The binder covered a surface of a NUDIX hydrolase from Halobacteria where helices met adjoining loops, presenting nonpolar side chains, exposed backbone and charges of both signs. The starting design was a helical minibinder of 87 residues.

Target sequence: MSEIQVTVLGIVRRGDEYLVQHLTDPSAETFYRPIGGGVQFNEPSDKTLEREFDEELGISIRAGPVVGTIENRFTWNDELAHEIVIFREASFVDDALYERSTFDGIDAGGTIEYEATWETIEDLVAGPKPLYPQGLPRLLRIGDGEGHGHLDSPTQKSARGLPL

Starting binder sequence: MSEAEERRRRYMELVKRYLPRMKKFVARGELDDEALDVFTEANFILHKILSEKDASEEIVKEAREAHSEVRRLLRELLRRARERRRR

Folding the sequences together gives this model.
């Protein structure tokens, strides 16, 4: 029986750049996503985000306010997935980390190593890799639009379309 | 032509219809929600085409050229939007 997941992803800024991990979906397509993970039962999402950065990167962050949410429905490994994604602002406790150009992490399952980098607005919107979840640039208020507290991502696409 | 290539062709035509809209956003220097939607959707479509191993050489070349143009237009829009904010 499939379950609806709640995920929290952290928005870490450096000037006009954002910290994103590089991931590969089952179809071998690479993409950008903010760092975070699954909210556990009875765990507030700010504590989840702090725990995920510590577990995956060994880095202490201060979780900030919620920026918005995205309801994300997609196919992953030929299975339907459904998640509510909470985006929170986040900052490094150790300011020296903002000078680092790359970060090495490992997913919460401990099996998939990844790199994270600072990416410009240009690369987030139309860069060499697509940014997931779709709709995130509008939540980040990159443009002059009205900003949104909740967005629906593009609906059920091929296995390539909507990673976690 | 396969069904997959016909689908890719339809997607490429959609991207081509977005290009004039992108140029209008650039001319106005307005980076609003509509502009973000158009640029990000074009980028997603082009990456999808480029990721499909059975895509023809012809459409892969078209998609790469279009992606370069989308990036060029976005870079210019960002530049103009910053200049408008400084006034």

All complexes were modeled, and the binding outcomes were predicted from them rather than measured.

## Step 1: D33L and H47Y

With D33L and H47Y in the binder's second helix, predicted affinity fell sharply. Leu33 lay against target Arg138, Arg141 and Ile142 but lacked the salt bridge Asp33 had made to Arg138. Tyr47 kept the histidine's packing on target Pro128, Lys129 and Pro130, while its hydrogen bond moved from the backbone of target Gly127 to that of Thr30. The lost charge pair may have mattered, although the changes were not separated. Neither was kept.

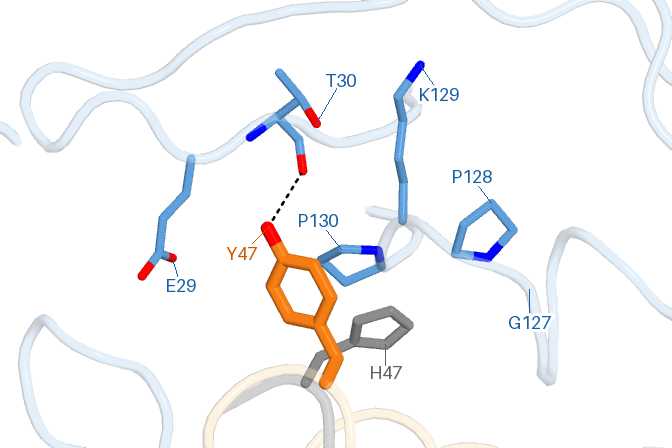
H47Y near target Thr30 and Gly127 to Pro130, with the old side chain gray, the new one orange and target residues blue. Here and below, any dashes link polar atoms that lie close in one sampled model; only those that persist from model to model count as bonds in the text.

## Step 2: F44A and H47M

Compared with the starting design, F44A and H47M were predicted to enhance affinity. In the second helix, Phe44 had rested on target Pro130, Leu131 and Gln134, whereas Ala44 only grazed Leu162. Met47 retained contact with target Pro128. Binder positions 47 and 67 both lost hydrogen bonds to the target's Gly127 backbone, and binder Asn43 gained one. Removing two rings may have let the helix settle more comfortably. Both changes were carried forward.

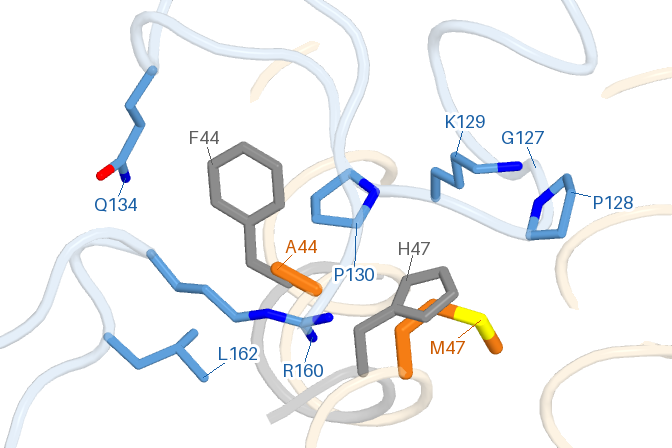
H47M and F44A near target Gly127 to Pro130, Gln134 and Leu162.

## Step 3: L31S and A44I

L31S and A44I made the binder a much looser partner in the model. Leu31, in a binder loop, had contacted target Gly143 and formed a backbone-to-backbone hydrogen bond with Asp144; the small, polar serine merely brushed target Arg141. Ile44 reached target Gln134, which alanine had not. Either a released loop or renewed bulk at position 44 could explain the decline, and both changes were dropped.

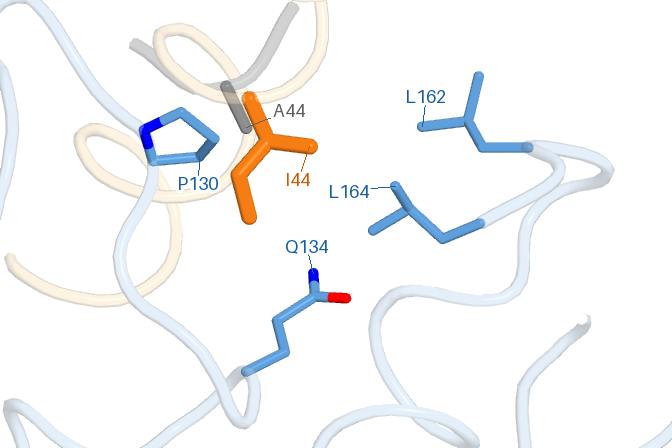
A44I near target Pro130, Gln134, Leu162 and Leu164.

## Step 4: L36W and K48W

L36W and K48W were introduced into the second helix, and predicted affinity worsened. Trp36 added target Ile121, Val125 and Arg138 to the leucine's contacts with Pro137 and Ile142. Trp48 lay on target Arg160 and Leu162, giving up the lysine's salt bridge to target Glu29, which also lost its hydrogen bond with binder Ser51. The extra aromatic surface apparently did not repay these polar losses. The pair was discarded.

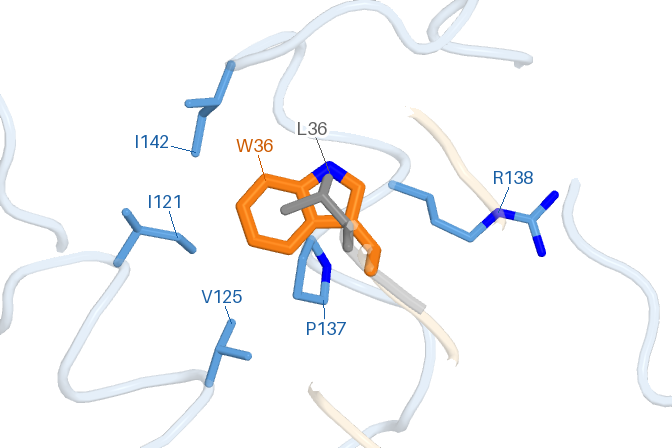
L36W near target Ile121, Val125, Pro137, Arg138 and Ile142.

## Step 5: D32E and R82H

Relative to the best design so far, D32E and R82H were predicted to reduce affinity greatly. Binder loop position 32 had no lasting target contact with either side chain. In the third helix, Arg82 had formed a salt bridge with target Asp16, and the shorter, mostly neutral histidine found no stable partner. Binder Ser51 also lost its bond to target Glu29. These losses plausibly contributed, and neither change was retained.

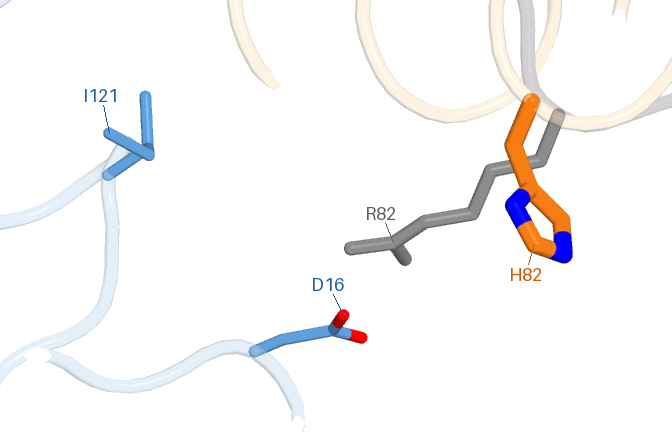
R82H near target Asp16 and Ile121.

## Step 6: L74F

With L74F, the binder was expected to be a tighter partner. Leu74, in the third helix, had touched target Glu122 and Val125; Phe74 also covered Ile121 and Ala126. The broader ring seemed to suit this largely nonpolar helical patch. Binder Leu31 gained contact with target Ile142, and binder His67 recovered its bond to the Gly127 backbone, although the bond from binder Ser51 to target Glu29 disappeared. This became the best design so far.

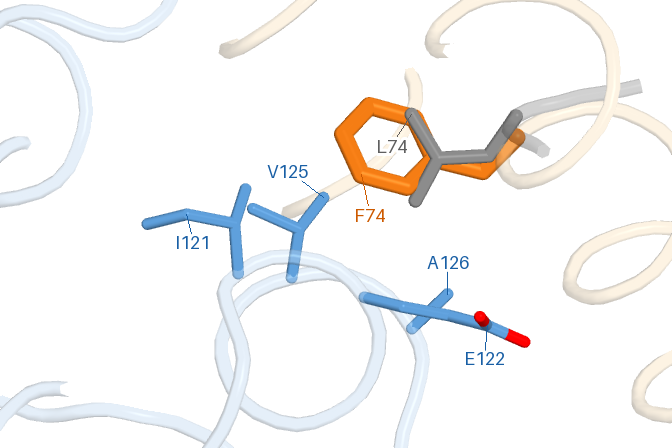
L74F near target Ile121, Glu122, Val125 and Ala126.

## Step 7: K48R and R85N

After K48R and R85N, predicted affinity was about the same. Lys48 had by now only skimmed target Glu29 and Leu162; Arg48 made a salt bridge with the former and packed against the latter. In the third helix, Asn85 lost the arginine's hydrogen bond to the target's Gly143 backbone, leaving faint contacts. Gain and loss may have canceled, and the changes were not adopted.

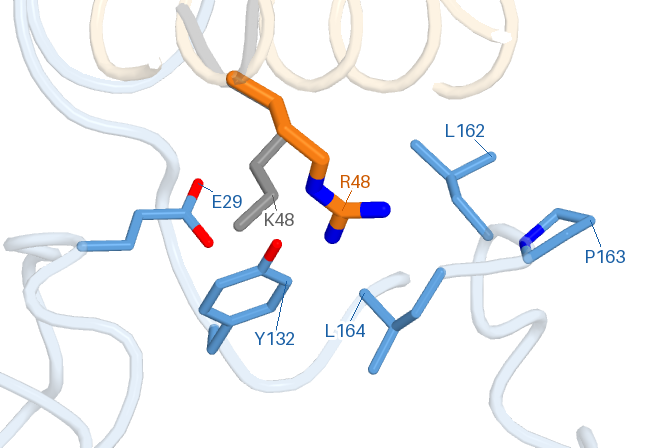
K48R near target Glu29, Tyr132 and Leu162, with the old binder laid onto the new pose.

## Step 8: L31E

L31E was predicted to reduce affinity compared with the best design so far. Glu31 scarcely reached target Arg141 and lost the leucine's packing on Ile142 and Gly143, along with its backbone bond to Asp144. Binder Asp33 and Leu36 engaged target Arg141, but binder Phe74 and Arg85 lost contacts. This single change suggested that leucine's nonpolar fit helped seat the loop, and Leu31 stayed.

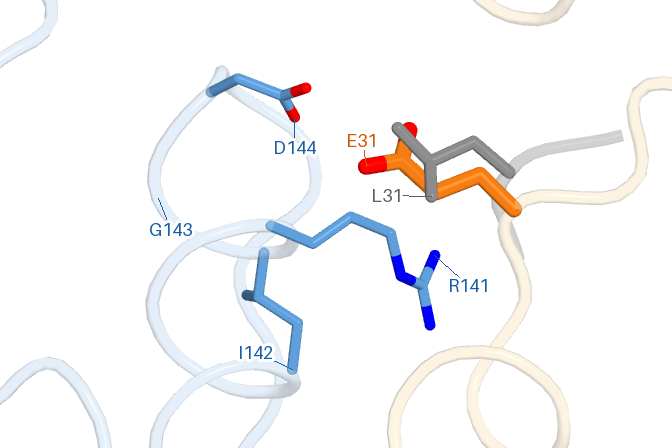
L31E near target Arg141, Ile142, Gly143 and Asp144.

## Step 9: L31N and N43F

L31N and N43F produced a much looser partner in the model. Asn31 replaced the leucine's contacts with a hydrogen bond to the target's Ile142 backbone. In the second helix, Phe43 still lay on target Val125 and Ala126, but its ring could not reproduce the asparagine's bond to the Gly127 backbone. The binder shifted, and its His67 and Arg71 also lost bonds to the target backbone, suggesting wider disruption. Both changes were rejected.

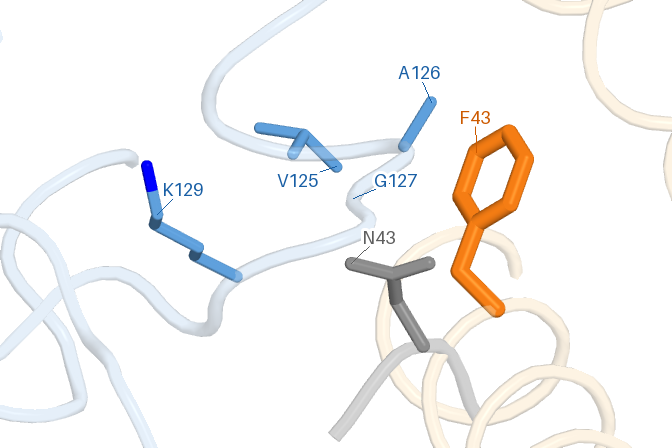
N43F near target Val125, Ala126, Gly127 and Lys129.

## Step 10: L31Y and D33N

With L31Y and D33N, computed affinity declined. Tyr31 leaned on target Arg141 instead of the leucine's site at Ile142 to Asp144. The neutral Asn33 stayed against target Arg138 and hydrogen-bonded to Arg141, but lost the aspartate's salt bridge. As in step 8, new contacts with Arg141 appeared to be a poor substitute for the original loop fit. Neither change was kept.

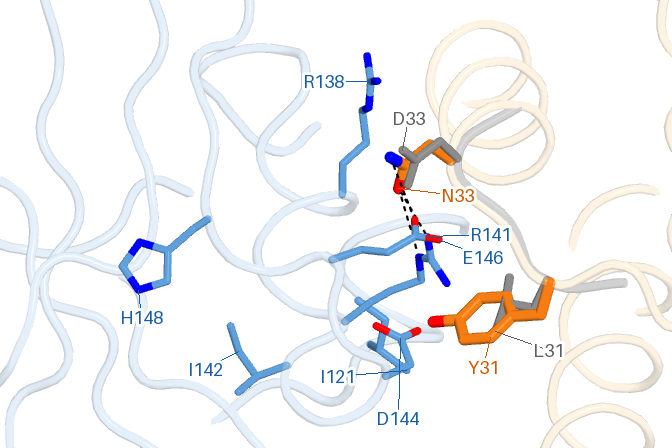
L31Y and D33N near target Arg138, Arg141, Ile142 and Asp144.

## Step 11: N43G

Against the best design so far, N43G was predicted to reduce affinity severely. Lacking a side chain, Gly43 lost both the packing on target Val125 and Ala126 and the bond to the Gly127 backbone. Binder Phe74 also slipped off Ala126, and glycine may have destabilized the second helix. New contacts from binder Asp33 and Met47 did not compensate, so Asn43 was retained.

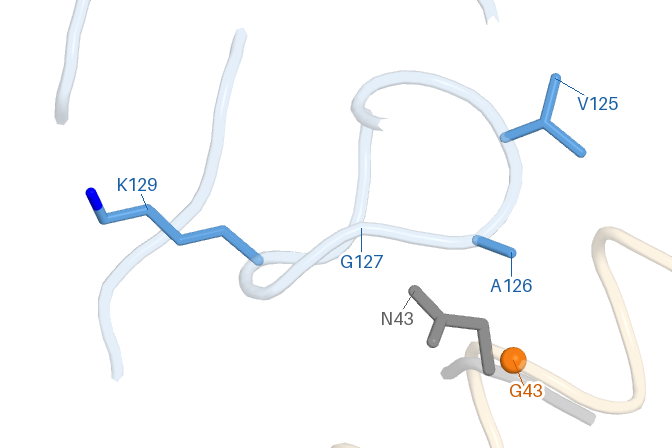
N43G near target Val125, Ala126, Gly127 and Lys129.

## Step 12: L31I and L78I

With L31I and L78I, the binder was expected to be a looser partner. Ile31 kept only a glancing contact with target Ile142. In the third helix, Ile78 held on to target Glu122 but lost Ile121, while binder Arg71 lost its salt bridge to Glu122. Isoleucine is as nonpolar as leucine but branches nearer the backbone, so shape probably mattered at one or both sites. Both leucines stayed.

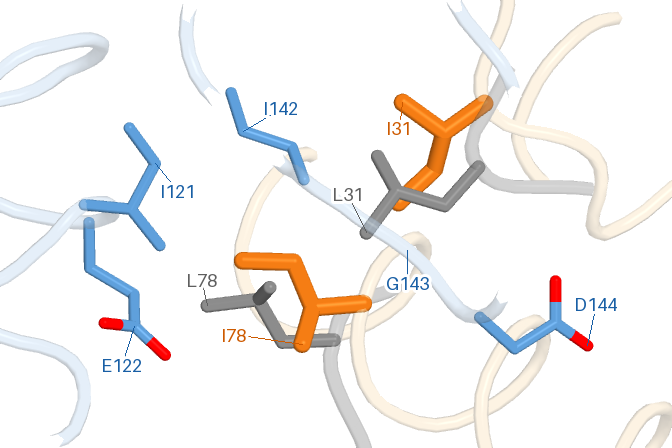
L31I and L78I near target Ile121, Glu122 and Ile142 to Asp144.

## Step 13: H67F and R71S

H67F and R71S were made in the third helix, and predicted affinity dropped steeply. His67 had hydrogen-bonded to the backbone of target Ala126 and Gly127; Phe67 could only rest against Gly127 and Pro128. Arg71 had formed salt bridges with target Glu122 and Asp123 and a bond to the Ala126 backbone, whereas Ser71 hardly reached Ala126. The combined loss of polar interactions was the likely cause, and the pair was discarded.

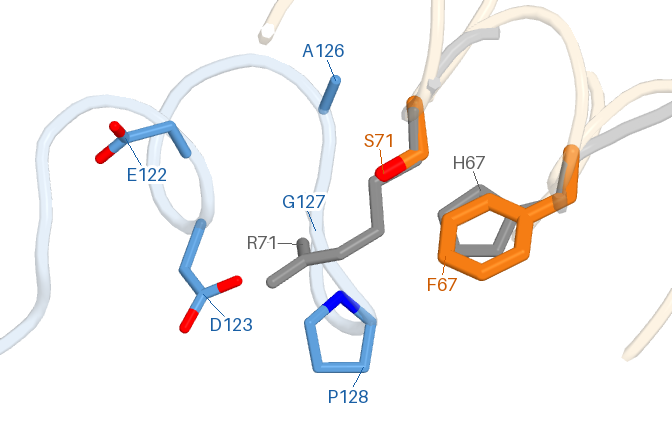
R71S and H67F near target Glu122, Asp123 and Ala126 to Pro128.

## Step 14: D37E and N43S

D37E and N43S were predicted to leave affinity far below that of the best design so far. In the second helix, Glu37 preserved the salt bridge to target Arg138 and added packing there. Ser43 touched target Ala126 but lost Val125 and the bond to Gly127. Together with N43G, this suggested that serine was too short, although a cost from Glu37 could not be excluded. Neither change was adopted.

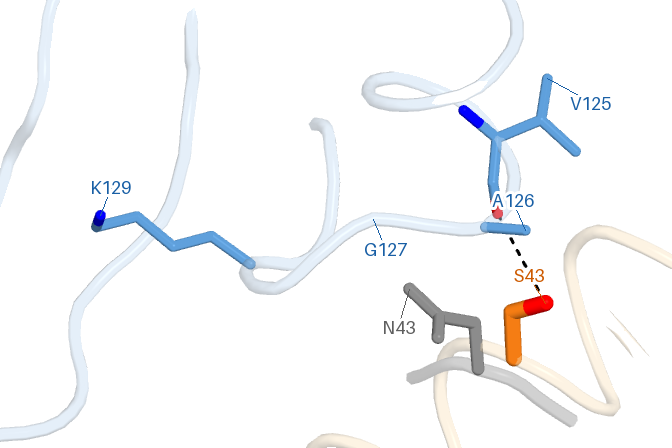
N43S near target Val125, Ala126, Gly127 and Lys129.

## Step 15: R7E and T40S

R7E and T40S made the binder a tighter partner in the model. Position 7, in the first helix, had no persistent target contact before or after. In the second helix, Ser40 only brushed target Val125 and Pro137, as Thr40 had. Binder Asp37 gained packing on target Arg138, but the contacts did not clearly explain the improvement. Both changes were kept.

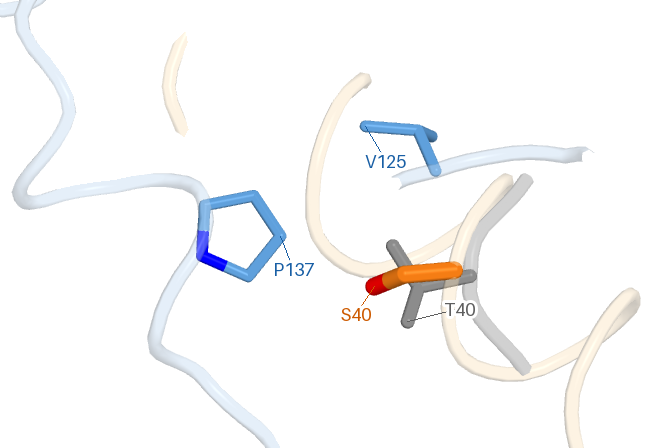
T40S near target Val125 and Pro137.

## The resulting design

The best design overall carried R7E, T40S, F44A, H47M and L74F, and was predicted to bind far better than the starting design, with a confidently modeled interface.

Final binder sequence: MSEAEEERRRYMELVKRYLPRMKKFVARGELDDEALDVFSEANAILMKILSEKDASEEIVKEAREAHSEVRRLFRELLRRARERRRR

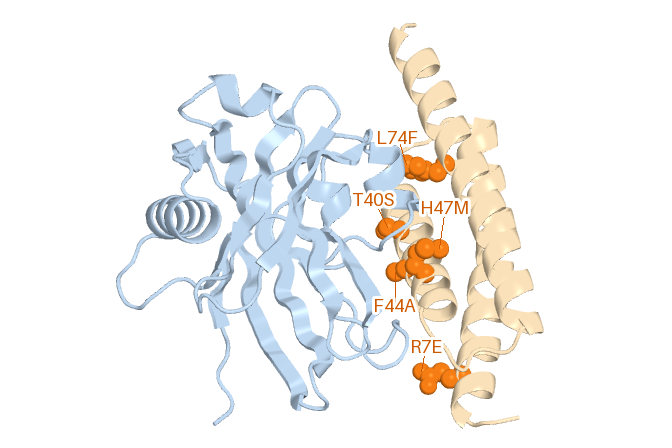
The whole final complex, with the target pale blue, the binder pale orange and side chains that differ from the start as orange spheres.

The predictions favored polar binder side chains able to reach the target backbone at Ala126 and Gly127: Asn43 most clearly, along with His67 and Arg71, the last also pairing with target Glu122 and Asp123. Beside these, they favored the aromatic Phe74 over the target's Ile121 and Val125 patch, and Leu31 against target Ile142 and Gly143. Paired changes gave less direct support for a small side chain at binder position 44, methionine at 47, leucines at 36 and 78, and aspartates at 33 and 37 facing target Arg138.

The predictions argued against replacing binder Leu31 or Asn43, and against combinations that removed the basic side chains facing target acids or added bulk at binder positions 36, 44 and 48. Extra packing was favored where it left the hydrogen bonds to the target backbone and the surrounding salt bridges intact.